Client: The target is a dinitrogenase iron-molybdenum cofactor biosynthesis domain-containing protein from bacteria.

Target sequence: MKIAIPIFKDRVAPHFGSSSEVLLVEIRSGSVHQEAKWDVGGQGPLEMARRLLDLGVDKIICGGIDRFYREWLINKGVSVDDNRKGKASEIIQKMLRDKKMFSPLKKGGN

Starting nanobody, numbered sequentially along the chain: QVQLVETGGGLVQPGGSLRLSCTASGFSFSSYTMRWVRQAPGKGLEWLSGINGDGRITTYADSVKGRFTISRDNAKNTLYLQMNSLQPDDTAVYFCAAQPDSDGSIWFDDLPLDYWGQGTQVTVSS

The predicted pose of the binder on its target:
Amino acid sequence: MKIAIPIFKDRVAPHFGSSSEVLLVEIRSGSVHQEAKWDVGGQGPLEMARRLLDLGVDKIICGGIDRFYREWLINKGVSVDDNRKGKASEIIQKMLRDKKMFSPLKKGGN
Amino acid sequence: QVQLVETGGGLVQPGGSLRLSCTASGFSFSSYTMRWVRQAPGKGLEWLSGINGDGRITTYADSVKGRFTISRDNAKNTLYLQMNSLQPDDTAVYFCAAQPDSDGSIWFDDLPLDYWGQGTQVTVSS
Repeated sequence: MKIAIPIFKDRVAPHFGSSSEVLLVEIRSGSVHQEAKWDVGGQGPLEMARRLLDLGVDKIICGGIDRFYREWLINKGVSVDDNRKGKASEIIQKMLRDKKMFSPLKKGGN
Repeated sequence: QVQLVETGGGLVQPGGSLRLSCTASGFSFSSYTMRWVRQAPGKGLEWLSGINGDGRITTYADSVKGRFTISRDNAKNTLYLQMNSLQPDDTAVYFCAAQPDSDGSIWFDDLPLDYWGQGTQVTVSS
């Protein structure tokens, strides 16, 4: 699973369109397999959204996001987890712990 | 004729720094994702870092994150690796390599890389 998090320093950016960096994280077998950082300086929110698709991102975790971009990403198959705040690493680790606690050893379980 | 030529290797004391360069010719440099890979004596290849064609997306292996910095100058067809806080375990031959910059190429942790340099030796020894 490939996740994008617009950040300011190490924290989730207040708004999708105002971040200057995006943390890119690949989750494999319940743990972080790879991280990349994307410098989006000078790119507008439409170019950010289009590139998220080109990168094959499955989920975006962000703060605020304009409804147009939220709906556009969802229509293209990207999950949007908006209205988040705090350290990006802590959000990822909590997400991984919560899946292990509620659905241990079951992938895609109902 | 494609060429990748690494320079900047050498002998350095523990805690020291080196900057590696990789000069490219014979292909459209800005259209390639570039990587640094190393091979320690008697060991297999270890990927270290990658940077996409426009230089905006970077990735690092955990073993070098925070100590090494990848960058590129597309006007000079040159890839760089700034290596700080070097330790004896960093002793290796360092290679630059190129793969076409395509959708999601930065995620690749498999190593069919199209072009490789000849390598430059880095030795960290007191």

Consultant: All structures and binding effects discussed here are computed predictions, not measurements.

Client: What does W107I do in the binder's CDR3?

Consultant: Trp107 lies against target Lys2, Leu24, Val25 and Glu26 and hydrogen-bonds to the Leu55 backbone. With isoleucine, predicted binding is much weaker, and no reliable bound arrangement emerges. Being hydrophobic is apparently insufficient without the broad ring and its NH donor.

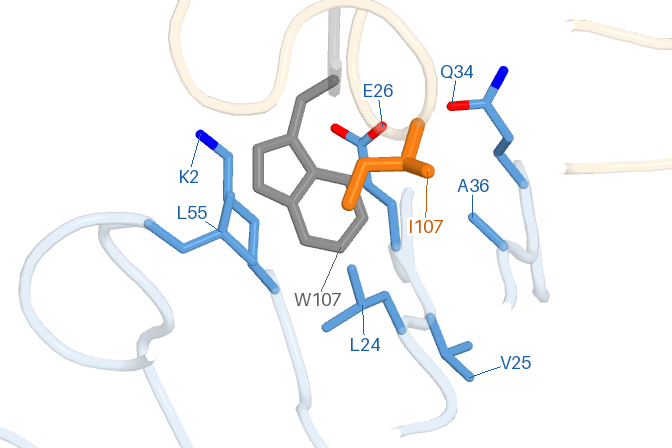
W107I, with the old side chain gray, the new one orange and target residues, including Lys2, Leu24 and Leu55, blue. In every panel, a dashed line is a polar contact in that particular model; the text counts only contacts that most of the models share.

Client: And a small polar residue there, W107S?

Consultant: Predicted binding is again far weaker than the parent's, and the binder's placement is uncertain. Serine can donate a hydrogen bond but is probably too short to span the patch.

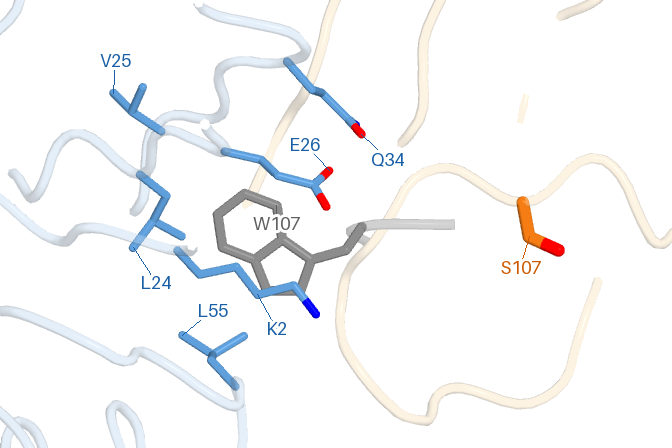
W107S overlaid on the parent's pose, near target Lys2, Glu26 and Leu55.

Client: What about the longer glutamine, W107Q?

Consultant: It too gives much weaker predicted binding, with no dependable pose. A flexible amide seems unable to replace the ring's flat packing surface, so Trp107 stays.

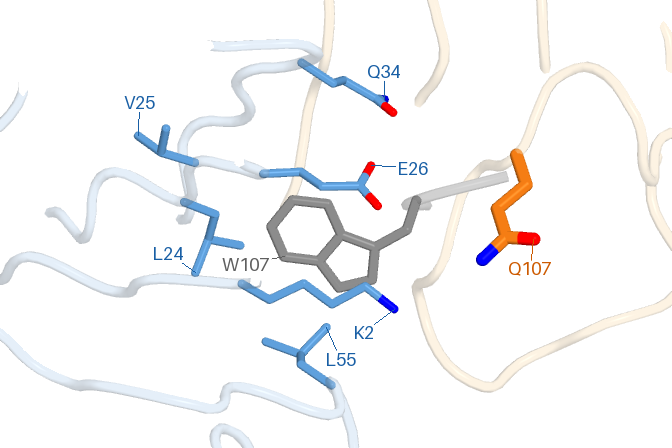
W107Q overlaid on the parent's pose, beside target Leu24, Val25 and Leu55.

Client: Suppose R56K, T58Q and T59L in CDR2 are combined with W107R.

Consultant: Binder Arg56 and Thr58 pair backbone to backbone with target Asp39 and Lys37, and Arg56 also bonds to the backbones of Asp39 and Gly41. Binder Thr59 bonds to the target's Glu35 backbone and touches Ala36. The mutant is predicted to bind far more weakly and cannot be placed reliably. Losing tryptophan could suffice, but the effects are not separated.

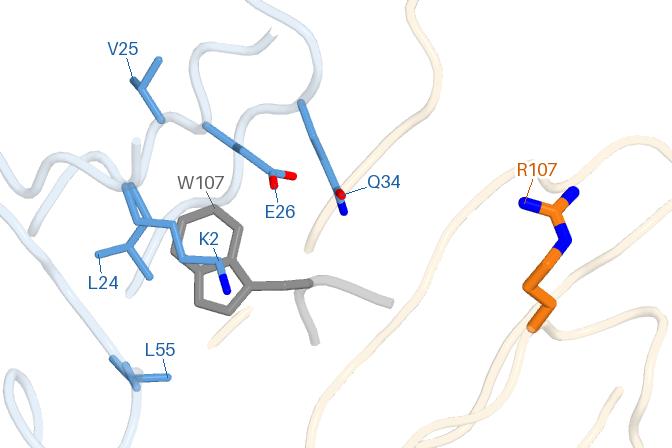
W107R overlaid on the parent's pose, with target Lys2, Glu26 and Gln34.

Client: How does G104R fare?

Consultant: Binder Gly104 only grazes target Asp54 and Leu55. Arginine makes predicted binding stronger, and this mutant becomes the parent. Arg104 hydrogen-bonds to the target's Asp54 backbone and rests on Leu55 and Gly56. That added reach plausibly outweighs losing binder Arg56's bond to target Gly41.

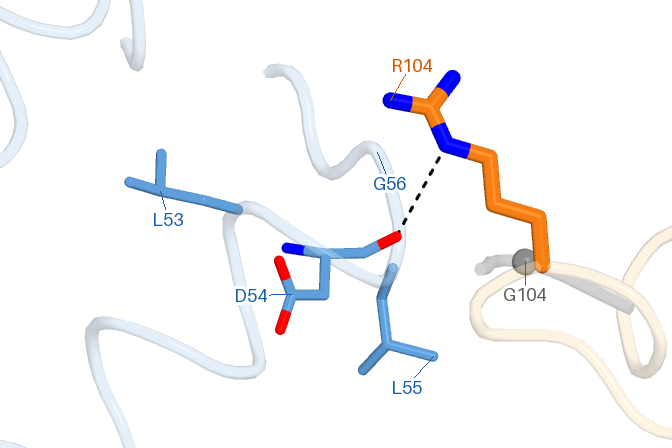
G104R beside target Asp54, Leu55 and Gly56.

Client: What happens with D109S?

Consultant: In this parent, Asp109 hydrogen-bonds to target His33. Predicted binding is essentially unchanged, so the parent stays. Serine merely brushes target Gln34, suggesting that the His33 bond contributes little.

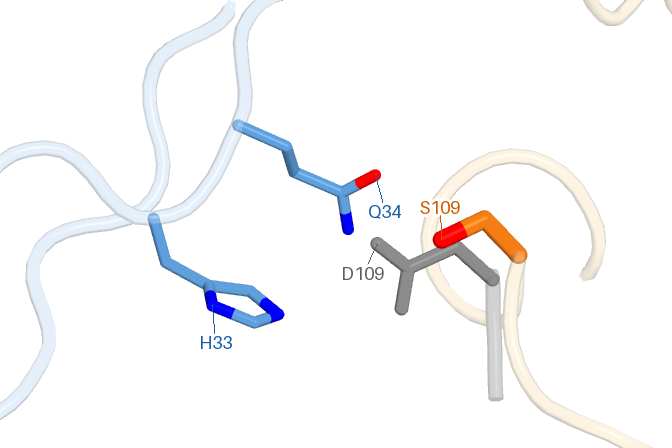
D109S near target His33 and Gln34.

Client: And T59N, R104Y, W107G and D109Q together?

Consultant: Binder Thr59 meets target Glu35 and Ala36, while the other three cover the target's Asp54 to Gly56 stretch, the tryptophan patch, now including Gln34, and His33. Predicted binding becomes much weaker, with no trustworthy pose. Removing the tryptophan ring is a likely cause, though the other mutations may contribute.

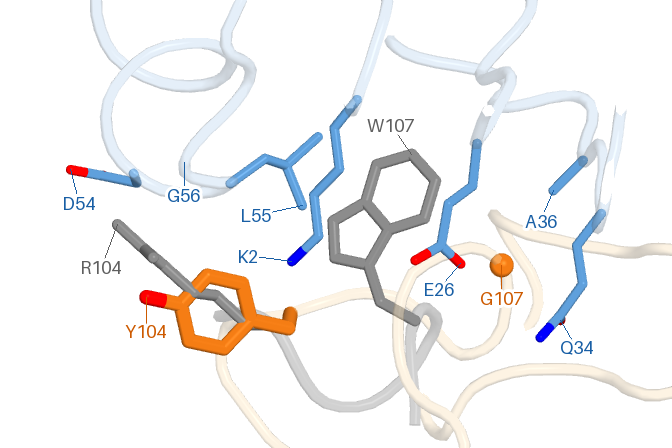
W107G and R104Y, with target Lys2, Glu26, Asp54 and Leu55.

Client: What does T58Q do alone?

Consultant: Binder Thr58 contacts target Lys37 through its backbone. With glutamine, predicted binding is far weaker, although that bond survives. Binder Asp54 loses its salt bridge to target Arg51, and binder Trp107 its backbone bond to target Gln34, while contacts form with target Asp39 and Glu35. Threonine's branched side chain favors an extended strand, so replacing it may shift how the binder sits.

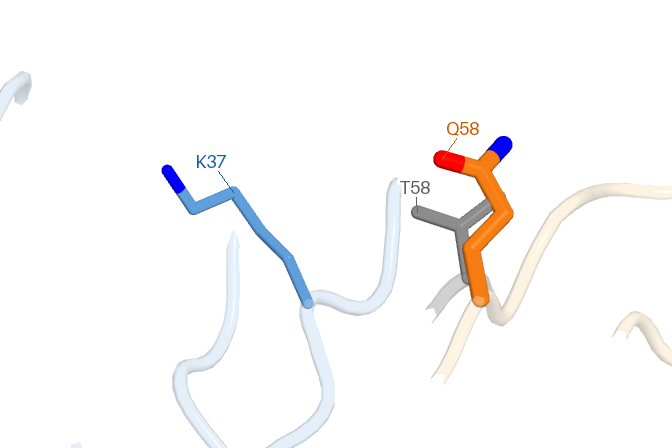
T58Q beside target Lys37.

Client: How about D103I?

Consultant: Binder Asp103 sits against target Asp54, bringing two negative charges together. The mutation weakens predicted binding and is dropped. Isoleucine touches target Asp54 and Leu55, but binder Asp54 loses target Arg51 and binder Ile57 loses target Leu55. Relieving the repulsion is apparently not enough by itself.

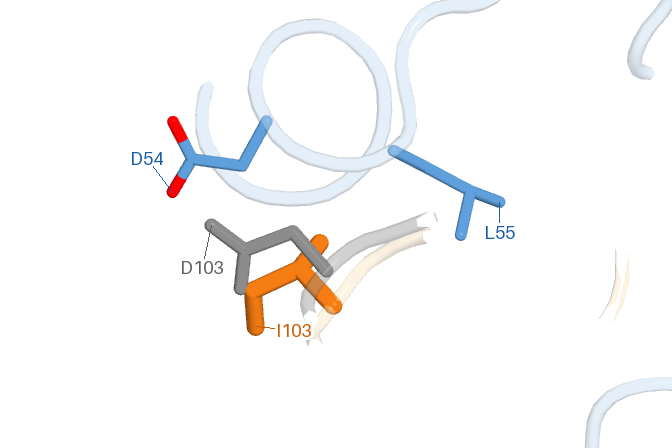
D103I near target Asp54 and Leu55.

Client: What does R104V do?

Consultant: Arg104 holds the target's Asp54 backbone and lies on Leu55 and Gly56. Predicted binding is weaker with valine, which scarcely reaches target Asp54 and Leu55. It is probably too short, and arginine stays.

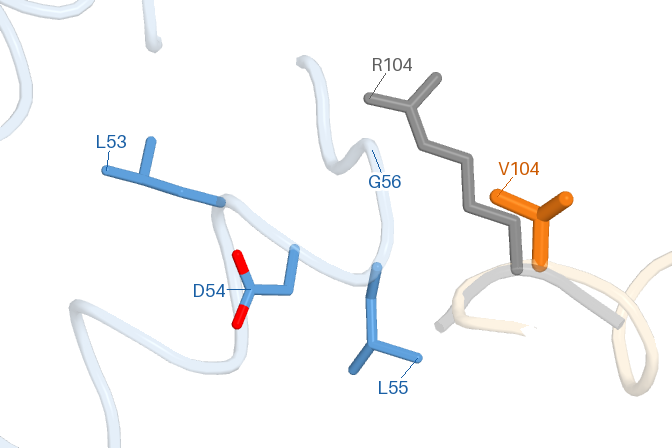
R104V beside target Asp54, Leu55 and Gly56.

Client: What about D103Y, F108L, D109S and P112G together?

Consultant: Binder Asp103 faces target Asp54, Phe108 skims target Gln34, Asp109 bonds to target His33, and Pro112 has no lasting contact. This combination strengthens predicted binding and becomes the parent.

Tyr103 spreads over target Arg51, Asp54 and Leu55. Leu108 touches target Gln34 and bonds to it through the backbone, Ser109 bonds to target Glu26, and Gly112 stays clear. Binder Arg56 gains a salt bridge to target Asp39 and regains the Gly41 bond, while binder Thr59 bonds to target Gln34. The two contacts lost with D103I also disappear, as does Arg104's hydrogen bond. Broader packing with less repulsion may explain the gain, but no single mutation can take credit.

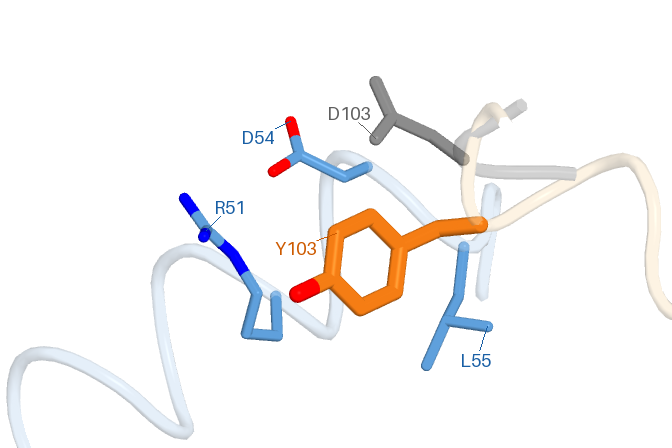
D103Y with target Arg51, Asp54 and Leu55.

Client: How does D110T compare with that parent?

Consultant: Binder Asp110 forms a salt bridge with target Lys2. Predicted binding is much weaker after the mutation. Threonine makes no stable contact, and binder Ser109 loses target Glu26. The charge pair probably anchors this part of CDR3, and Asp110 is kept.

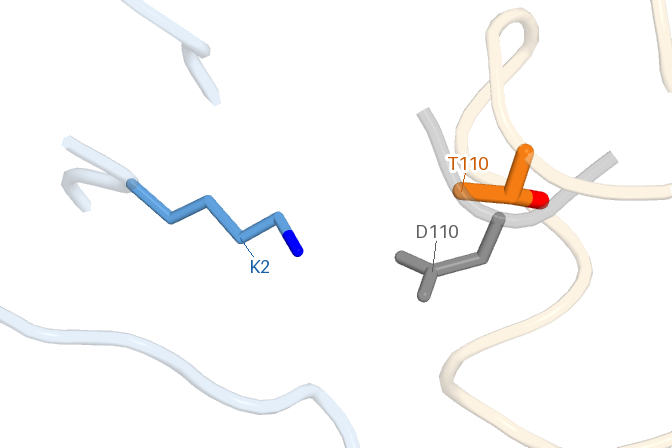
D110T near target Lys2.

Client: And R104V in this background?

Consultant: Arg104 now rests on target Leu55, near the similarly charged Lys2. Here valine gives far weaker predicted binding. It still touches Leu55, but binder Tyr103 loses its packing against target Arg51 and Leu55, and target Gln34 trades binder Thr59 for Trp107. The long arginine may help position the neighboring loop residues.

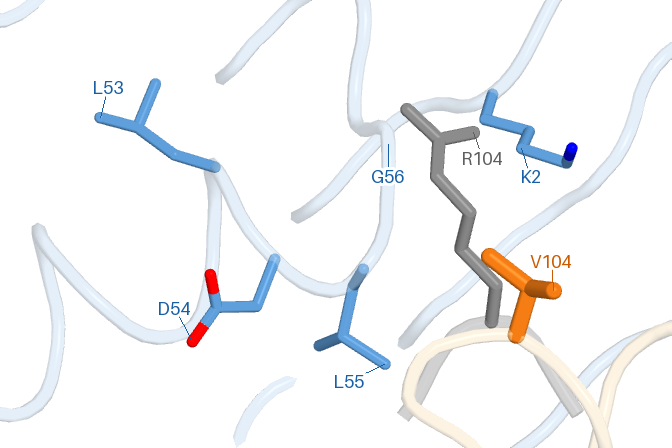
R104V with target Lys2, Asp54 and Leu55.

Client: What if the same arginine becomes glutamine, R104Q?

Consultant: Predicted binding is weaker, so Arg104 remains. Glutamine keeps contact with target Leu55 and some earlier contacts return, but binder Arg56 loses its salt bridge, Thr59 loses target Gln34, and Tyr103 loses target Leu55. Arginine's reach seems worth more than any repulsion from target Lys2.

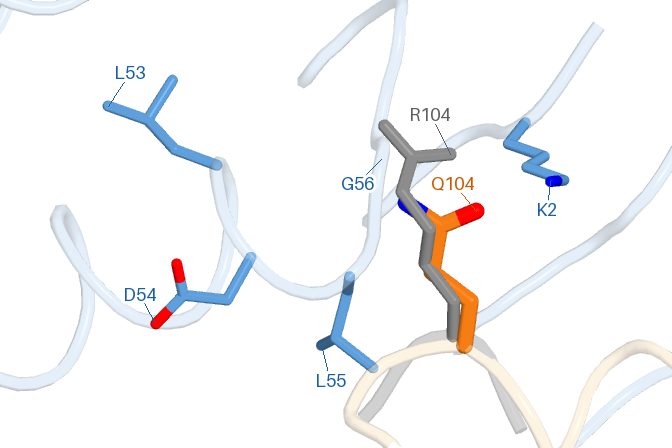
R104Q beside target Lys2, Leu55 and Gly56.

Client: What comes of R104L, I106N, W107D and S109H?

Consultant: Besides the arginine and tryptophan contacts, these affect binder Ile106, whose backbone bonds to target Gln34, and Ser109, which bonds to target Glu26. Much weaker binding is predicted, with no convincing pose. Aspartate removes the ring and would put negative charge near target Glu26, a plausible cause that cannot be separated from the other mutations.

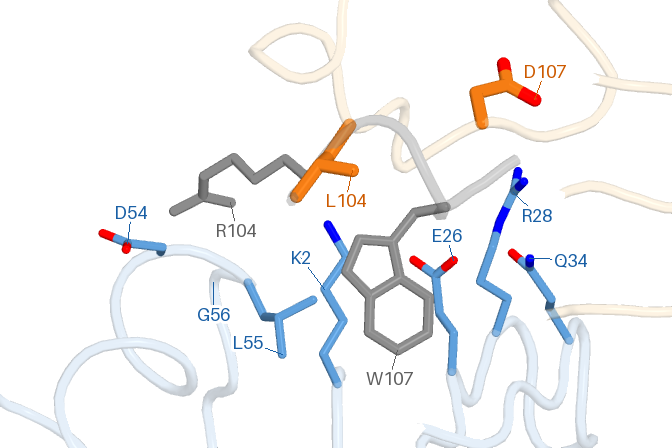
W107D and R104L overlaid on the parent's pose, near target Lys2, Glu26 and Leu55.

Client: And L113I?

Consultant: Binder Leu113 makes no persistent contact with the target. Predicted binding is stronger with isoleucine, which is carried forward. It makes no steady contact either, so the contacts do not explain the gain.

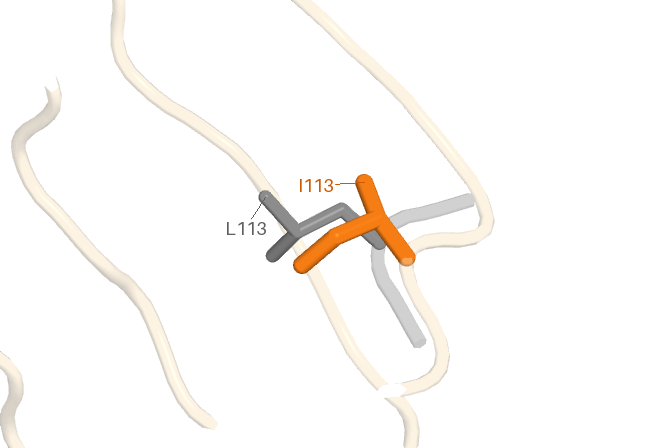
L113I, with no target residue close enough to draw.

Client: Which design comes out best overall?

Consultant: The one carrying D103Y, G104R, F108L, D109S, P112G and L113I. Its predicted binding is much stronger than the starting nanobody's, and its interface is modelled with confidence.

Final sequence: QVQLVETGGGLVQPGGSLRLSCTASGFSFSSYTMRWVRQAPGKGLEWLSGINGDGRITTYADSVKGRFTISRDNAKNTLYLQMNSLQPDDTAVYFCAAQPDSYRSIWLSDLGIDYWGQGTQVTVSS

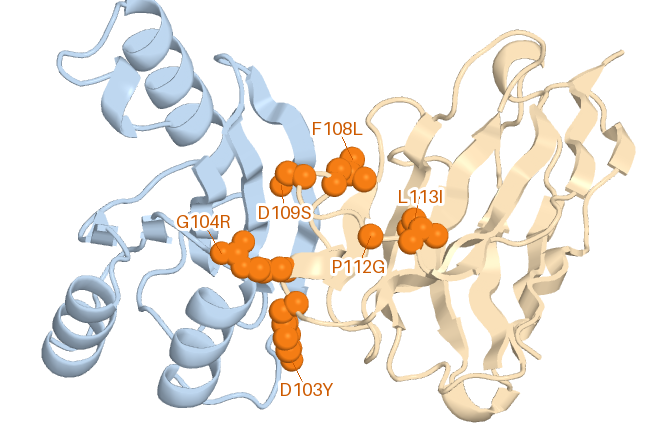
The final complex, with the target pale blue, the binder pale orange and side chains that differ from the start as orange spheres.

Client: What does this target want from a binder?

Consultant: The predictions favor two contact regions. In CDR2, binder Arg56, Thr58 and Thr59 follow the target strand from Gln34 to Asp39, largely through bonds to its backbone, while framework Lys65 pairs with target Glu35. Threonine is preferred to glutamine at 58, even though the contact uses the backbone.

In CDR3, they favor tryptophan at 107 against target Lys2 and Leu24 to Glu26, a long arginine at 104 over target Leu55, and a negative charge at 110 for target Lys2. Tyr103, Leu108, Ser109 and Gly112 are supported as a group, and Ile113 helps for no evident reason. The changes to avoid in the binder are replacing Trp107, shortening Arg104, neutralizing Asp110, and introducing glutamine at 58 or isoleucine at 103.